Computed Effects of Point Mutations in a 63-Residue Minibinder Against a DUF2240 Family Protein

The target was a DUF2240 family protein from Methanosarcinales, possibly a single domain of it.

Target sequence: MSELIYTLSQPFKVKGRRKLGIKEFIFTLTLDLKWFNPTEAKAIVQIGLENELLKREGETLIACFDPTQVNPPIDFKPTAKLLTTGKQTLFEKILDQIIIQTGIEKRELIAAINKNQDTLSKLVEINVSALIVGIEHGADIKDLIETAYQELTDPNPPI

Starting binder sequence: MNKLLVELIILHILKKIGKMSKEERKELLKELKGKDFPPEVKEAIDQVIKFFEEFMEKRRKKQ

Predicted complex (target, then binder):
Amino acid sequence: MSELIYTLSQPFKVKGRRKLGIKEFIFTLTLDLKWFNPTEAKAIVQIGLENELLKREGETLIACFDPTQVNPPIDFKPTAKLLTTGKQTLFEKILDQIIIQTGIEKRELIAAINKNQDTLSKLVEINVSALIVGIEHGADIKDLIETAYQELTDPNPPI
Amino acid sequence: MNKLLVELIILHILKKIGKMSKEERKELLKELKGKDFPPEVKEAIDQVIKFFEEFMEKRRKKQ
Repeated sequence: MSELIYTLSQPFKVKGRRKLGIKEFIFTLTLDLKWFNPTEAKAIVQIGLENELLKREGETLIACFDPTQVNPPIDFKPTAKLLTTGKQTLFEKILDQIIIQTGIEKRELIAAINKNQDTLSKLVEINVSALIVGIEHGADIKDLIETAYQELTDPNPPI
Repeated sequence: MNKLLVELIILHILKKIGKMSKEERKELLKELKGKDFPPEVKEAIDQVIKFFEEFMEKRRKKQ
């Protein structure tokens, strides 16, 4: 988790901006930081986009988090494992945000989510149960609620 | 109260209830009226109940 956010934050922190050109972002990863070759840097951009940590507007990348709030260790360097990072499910994103914001233990959170779903007679799916629990614990997760809404209203309706 | 969460819950309930027979839906709505739920869930259930009571009544009258 932290490794991907640390990696994506550094080009923005080095340049002092929240928006960077795609070529500028790749250049920073490859030539300034020397963390990746160009092929690997392009993969990191794609992973950032797929995990909704980056947003693309034309030829510009935008951080979907505040890079100034990200404080990697002084000697941080990414590992090659980042290049095999799969897309997080929406459930995993909800869990991470609740844990980051509230400090609740992961096992305790999952138990609360499962209990909440059972109390609701399974009228809602696990993602929605997680959002309800998050709101009850005071997490600021409006963007994830919006994402869940967009996924539900997908124009490809179920059978 | 988070209004978008209420809408999300409404849509999930409608999706599940929409696949049910008329009798199954009627039983579930009756059961839901008897339960104590968190605020957003309670609001969503109340709106779904109103929707089906009003909507289905209008369709029956047109037949």

The structures and the binding effects reported here were all computed; none was measured.

1. The first trial took the starting design as the reference and tested L11M. The mutation was evaluated for its effect on binding to the target, and the predicted call was unfavorable, though only probably so. Binder residue 11 lies on helix 1, where the leucine packed against Y149 and L152 of the target. The methionine could not be placed with confidence, so neither contact could be counted on. Methionine is also nonpolar but more flexible, and a less settled side chain may explain the tentative loss. The starting design remained the reference.

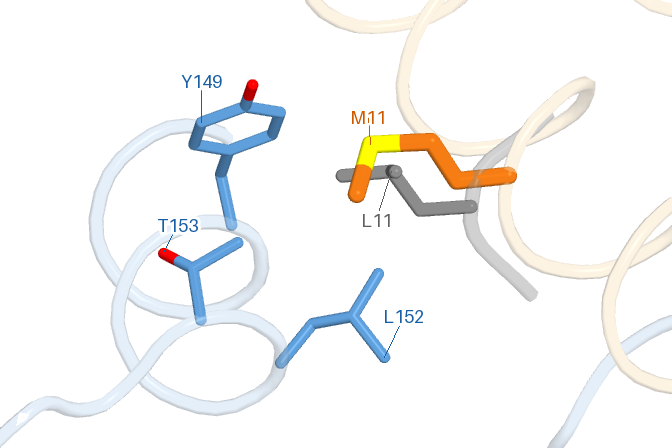
Close-up of L11M, with the old side chain in gray, the new one in orange and target residues Y149, L152 and T153 in blue. In every panel, a dashed line is a polar contact in that particular model; the description keeps to bonds found in a majority of the models.

2. The I13M variant, also on helix 1, was scored against the reference. Its predicted binding was judged better. In the reference, binder residue I13 packed against L123, a loop residue of the target, and M13 kept that contact. One turn further along the helix, the binder's I17 now reached L123 as well. A longer, flexible nonpolar side chain probably suits this greasy spot, although the contact at position 13 itself changed little. I13M was carried forward as part of the new reference.

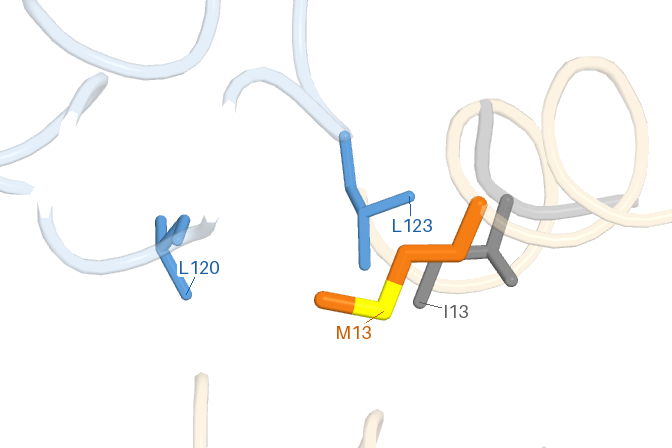
Close-up of I13M with target residues L120 and L123.

3. Under V41A, predicted affinity for the target went up. Residue 41 is on helix 3 of the binder, and its valine had packed against I132 of the target. The smaller alanine made only marginal contact with L120 and I132. Other parts of the binder gained contacts: K35 packed against T119 and hydrogen-bonded to S121, while P38 packed against I132. The smaller side chain may have let the neighboring loop settle closer to the target, which would offset the contact lost at position 41. V41A joined I13M in the reference.

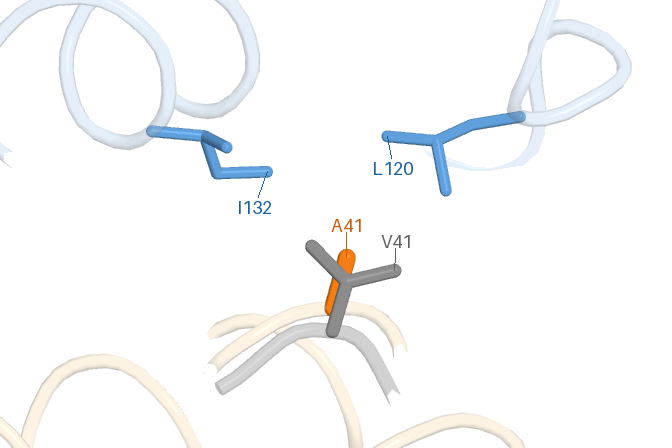
Close-up of V41A with target residues L120 and I132.

4. P38V was evaluated for its effect on binding to the target, and the predicted call was neutral. P38 sits in the binder loop before helix 3 and packed against target residues I132 and E136. Valine kept the contact with E136 but lost the one with I132. Elsewhere, the binder's K16 formed a salt bridge with E125 and its L32 packed against L120, but L5 lost I132, and both E31 and K35 lost their hydrogen bonds to S121. These gains and losses may roughly cancel. The reference did not change.

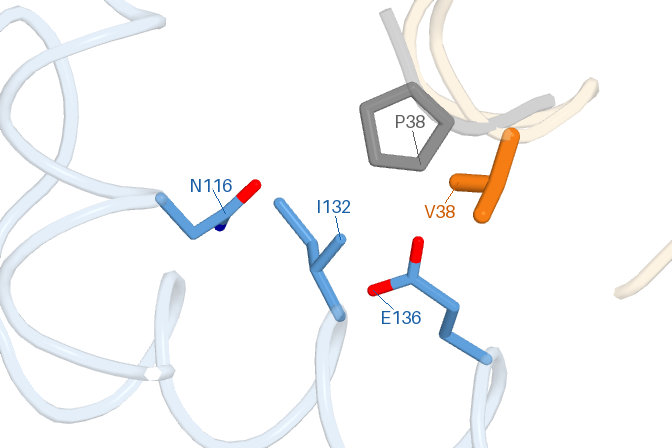
Close-up of P38V with target residues N116, I132 and E136.

5. The E31D variant was scored against the reference. Its predicted binding was judged equivalent. Binder residue 31 is on helix 2, where the glutamate hydrogen-bonded to S121 of the target. Aspartate carries the same negative charge on a shorter side chain, and it held no steady contact with the target. The shorter reach probably accounts for the lost hydrogen bond, which seems to have contributed little to the predicted binding. The reference still carried E31.

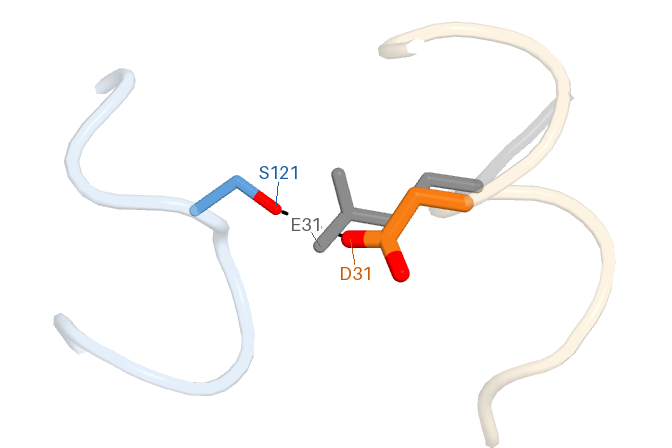
Close-up of E31D with target residue S121.

6. Under D36E, predicted affinity for the target held steady. Residue 36 belongs to the same binder loop as K35 and P38. The aspartate only grazed T119 of the target, and the glutamate did the same. The mutation lengthened the side chain without changing its charge, at a position with little contact to gain or lose, so a flat result is unsurprising. D36 was retained.

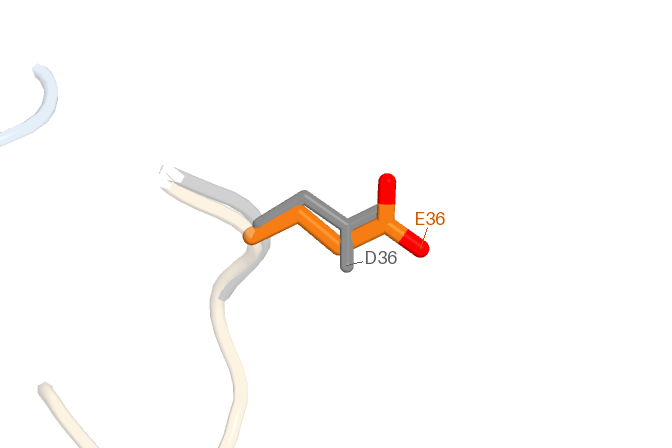
Close-up of D36E, where no target residue is close enough to be drawn.

7. E31K returned to position 31 on helix 2, this time reversing the charge. It was evaluated for its effect on binding to the target, and the predicted call was neutral. The glutamate's hydrogen bond to S121 disappeared, and the lysine made no steady contact in its place. The binder's K35 also lost its packing against T119 and its own hydrogen bond to S121, while A41 gained packing against L120. Together with E31D, this suggests that position 31 tolerates either charge. The contacts do not fully explain why the additional losses at K35 carried no predicted cost. The reference was unchanged.

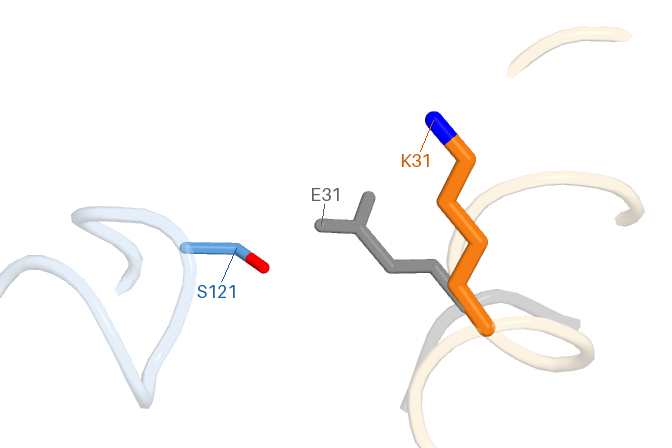
Close-up of E31K with target residue S121.

8. The P38T variant, a second substitution at the loop position before helix 3, was scored against the reference. Its predicted binding was judged equivalent. The proline had packed against I132 and E136 of the target, and the threonine packed against both as well. Threonine is small enough to fill much the same space, and its added hydroxyl gained no new contact. With valine also neutral here, the position appears tolerant of small side chains. P38 stayed in the reference.

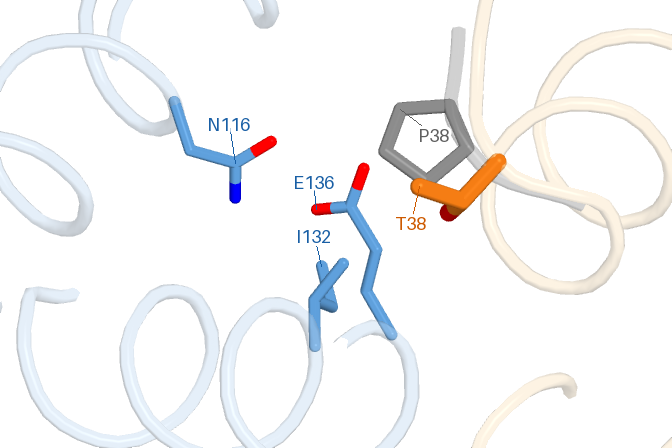
Close-up of P38T with target residues N116, I132 and E136.

9. Under K16D, predicted affinity for the target went down by a large margin. K16 is on helix 1 of the binder and packed against L123 of the target. The aspartate held no steady contact, and the damage extended beyond the mutated residue: the binder's L32 lost its packing against L123, and E31 and K35 both lost their hydrogen bonds to S121. A likely reason is charge, since the mutation replaced a positive side chain with a negative one in a region that includes the target's acidic E125. The reference kept K16.

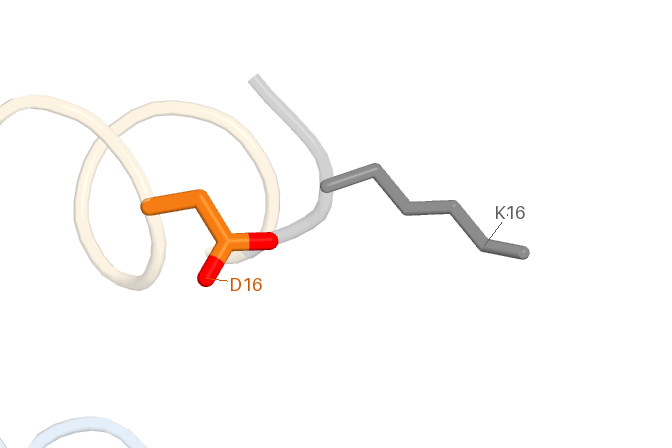
Close-up of K16D, with the old binder laid onto the new pose and no target residue close enough to be drawn.

10. L11I was evaluated for its effect on binding to the target, and the predicted call was neutral. This was a second test of position 11 on helix 1. The leucine packed against Y149 and L152 of the target, and the isoleucine kept both contacts. The two side chains are equal in size and similarly nonpolar, which fits the unchanged prediction. L11 remained in the reference.

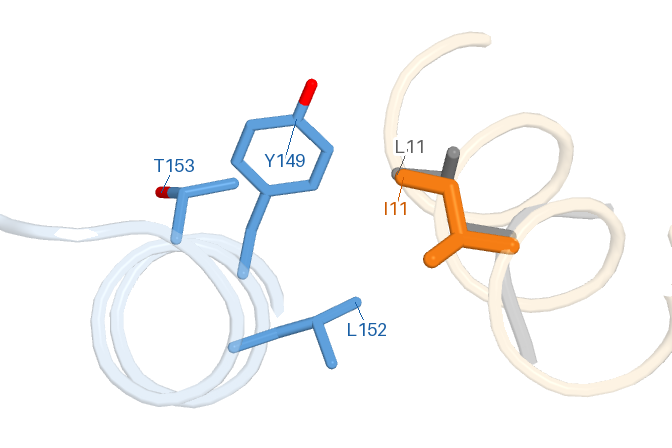
Close-up of L11I with target residues Y149, L152 and T153.

11. The M20Y variant was scored against the reference. Its predicted binding was judged equivalent. M20 lies in the loop that follows helix 1 of the binder, where it made only slight contact with L123 of the target. The larger, aromatic tyrosine made the same slight contact. Added bulk probably matters little at a position so near the edge of the interface. The reference retained M20.

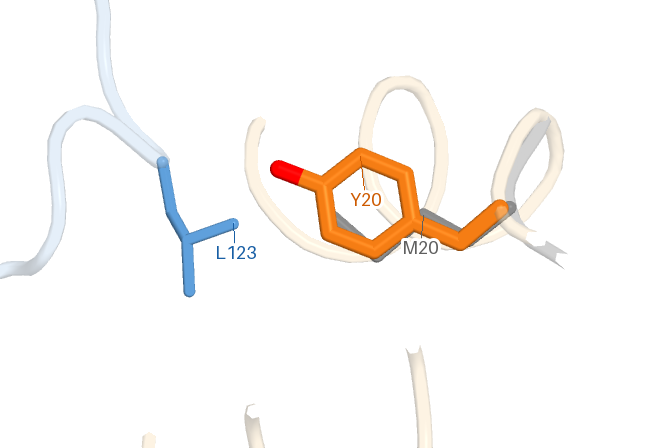
Close-up of M20Y with target residue L123.

12. Under H12R, predicted affinity for the target went up. Position 12 is on helix 1 of the binder, and its histidine packed against V124, E125, V128 and L152 of the target. The arginine kept its packing against E125 and L152, gave up V124 and V128, and formed a salt bridge with E125. Pairing a positive side chain with the acidic E125 probably outweighed the lost nonpolar contacts. H12R was carried forward, so the reference now held I13M, V41A and H12R.

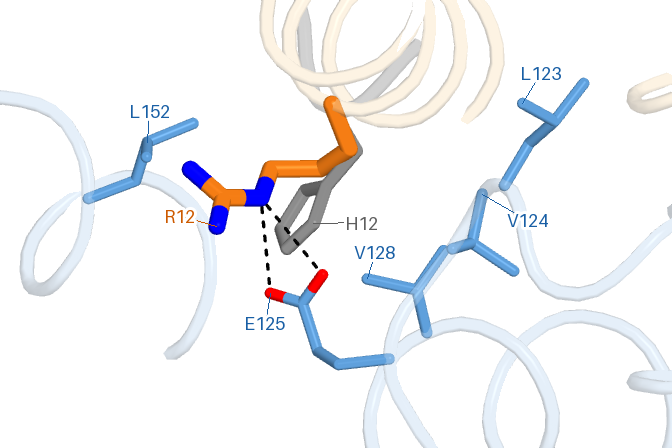
Close-up of H12R with target residues L123, V124, E125, V128 and L152.

13. E7R was evaluated for its effect on binding to the target, and the predicted call was strongly unfavorable. E7, near the start of helix 1, both hydrogen-bonded to Y149 of the target and packed against it. The arginine only brushed Y149. The binder's K35 also lost its packing against T119, and a new contact between M13 and V124 did not make up the difference. Loss of the polar contact with Y149, along with the reversed charge, is the likely reason. E7 was kept.

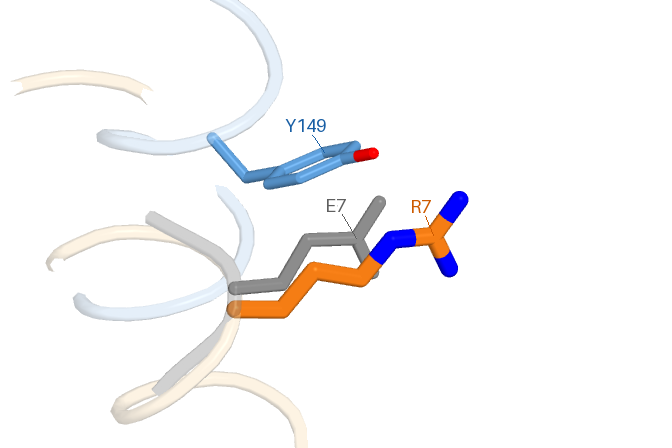
Close-up of E7R with target residue Y149.

14. The L11R variant was scored against the reference. Its predicted binding was judged better. Position 11 had already been tested with methionine and isoleucine, both nonpolar. Here the leucine's packing against Y149 and L152 of the target gave way to packing against Y149 and T153, with a new hydrogen bond to Y149. The arginine gave up L152 but added a polar interaction that the nonpolar side chains could not make, which may explain the gain. L11R entered the reference beside I13M, V41A and H12R.

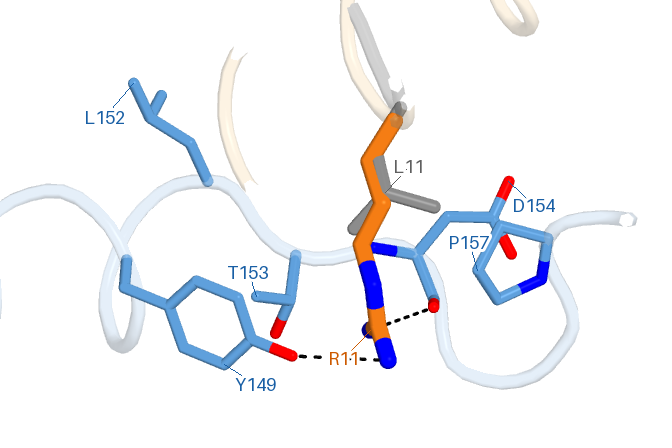
Close-up of L11R with target residues Y149, L152, T153, D154 and P157.

15. Under I9T, predicted affinity for the target fell sharply. I9 is on helix 1 of the binder and packed against I132 of the target. The threonine could not be placed confidently, leaving no dependable contact. Threonine is smaller and more polar than isoleucine, a poor match for a nonpolar partner such as I132, and this is the probable cause. The reference kept I9.

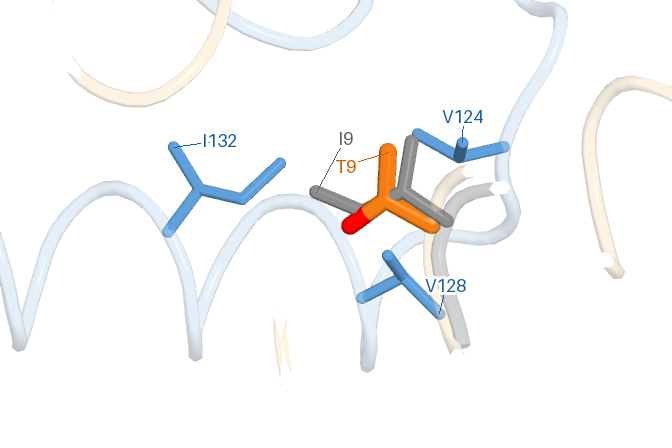
Close-up of I9T with target residues V124, V128 and I132.

16. K15R was evaluated for its effect on binding to the target, and the predicted call was neutral. K15 is on helix 1 but had no steady contact with the target. The arginine, larger and equally positive, only grazed P155. With the charge preserved and almost no contact gained, there was little to shift the prediction. K15 was retained.

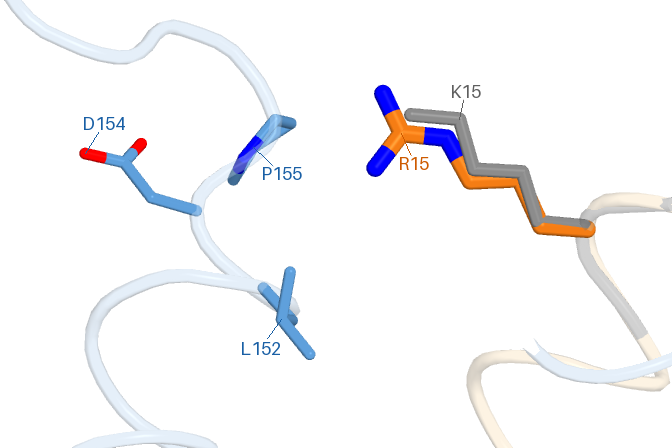
Close-up of K15R with target residues L152, D154 and P155.

17. The K16R variant was scored against the reference. Its predicted binding was judged equivalent. The lysine at position 16 on helix 1 packed against L123 of the target, and its side chain hydrogen-bonded to the backbone of K122. The arginine kept the packing but lost the hydrogen bond. Set against the large predicted loss with K16D, this suggests that a positive charge matters more here than the particular side chain carrying it. The reference kept K16.

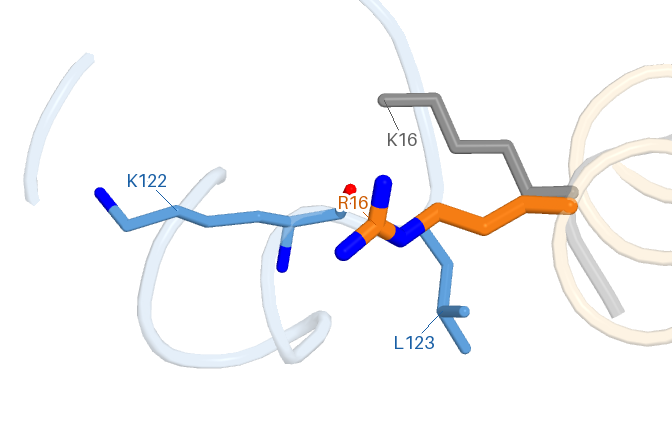
Close-up of K16R with target residues K122 and L123.

18. Under F51Y, predicted affinity for the target held steady. F51 is on helix 3 of the binder and had no steady contact with the target; neither did the tyrosine. The mutation added a hydroxyl to an aromatic ring away from the main interface, so the contacts offer no reason to expect a change. F51 stayed in place.

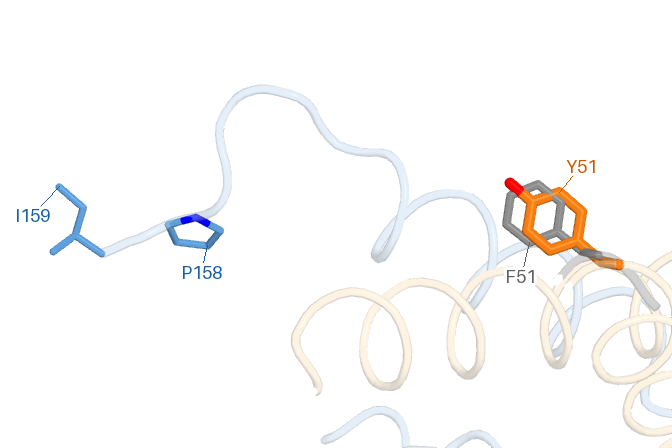
Close-up of F51Y with target residues P158 and I159.

The best design overall was therefore the reference from trial 14, which combines I13M, V41A, H12R and L11R. It was predicted to bind far better than the starting design, and its modelled interface was confident.

Final binder sequence: MNKLLVELIIRRMLKKIGKMSKEERKELLKELKGKDFPPEAKEAIDQVIKFFEEFMEKRRKKQ

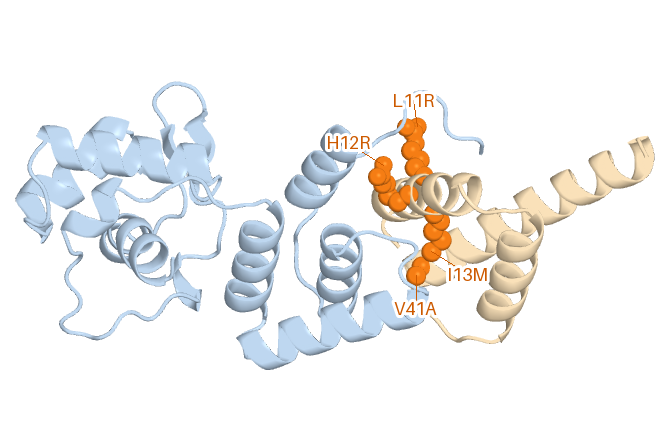
The whole final complex, with the target in pale blue, the binder in pale orange and the side chains that differ from the start shown as orange spheres.

What this target wants from a binder

The predictions favor a binder whose helix 1 carries most of the interface, supported by helix 2 and the loop before helix 3. Along helix 1, nonpolar side chains belong opposite the target's nonpolar residues. I9 faces I132, and its replacement by threonine was predicted to be very costly. M13 packs against L123 and V124, and was favored over isoleucine. L4, L5, L8 and I17 also make nonpolar contacts in the final model, but they were never mutated, so their individual importance is inferred from contacts alone.

Charge needs matching position by position. Near the target's E125, the predictions favor a positive side chain: arginine improved on histidine at position 12, and at position 16 lysine and arginine were equivalent while aspartate was far worse. Near Y149, position 7 favors glutamate over arginine, whereas position 11 favors arginine over leucine. Isoleucine matched leucine at position 11, and methionine was probably worse. The same target residue can therefore call for opposite charges from different binder positions.

At position 41, small alanine was favored over valine, perhaps because it gives the neighboring loop more room. Positions 31 and 38 were tolerant of every substitution tried, so their contacts with S121, I132 and E136 look helpful at most. Single changes at positions 15, 20, 36 and 51, where contact was slight or absent, were also neutral.

The main things to avoid are a negative charge at position 16, a positive charge at position 7 and a small polar side chain at position 9. Whether these preferences hold in a real complex remains to be tested.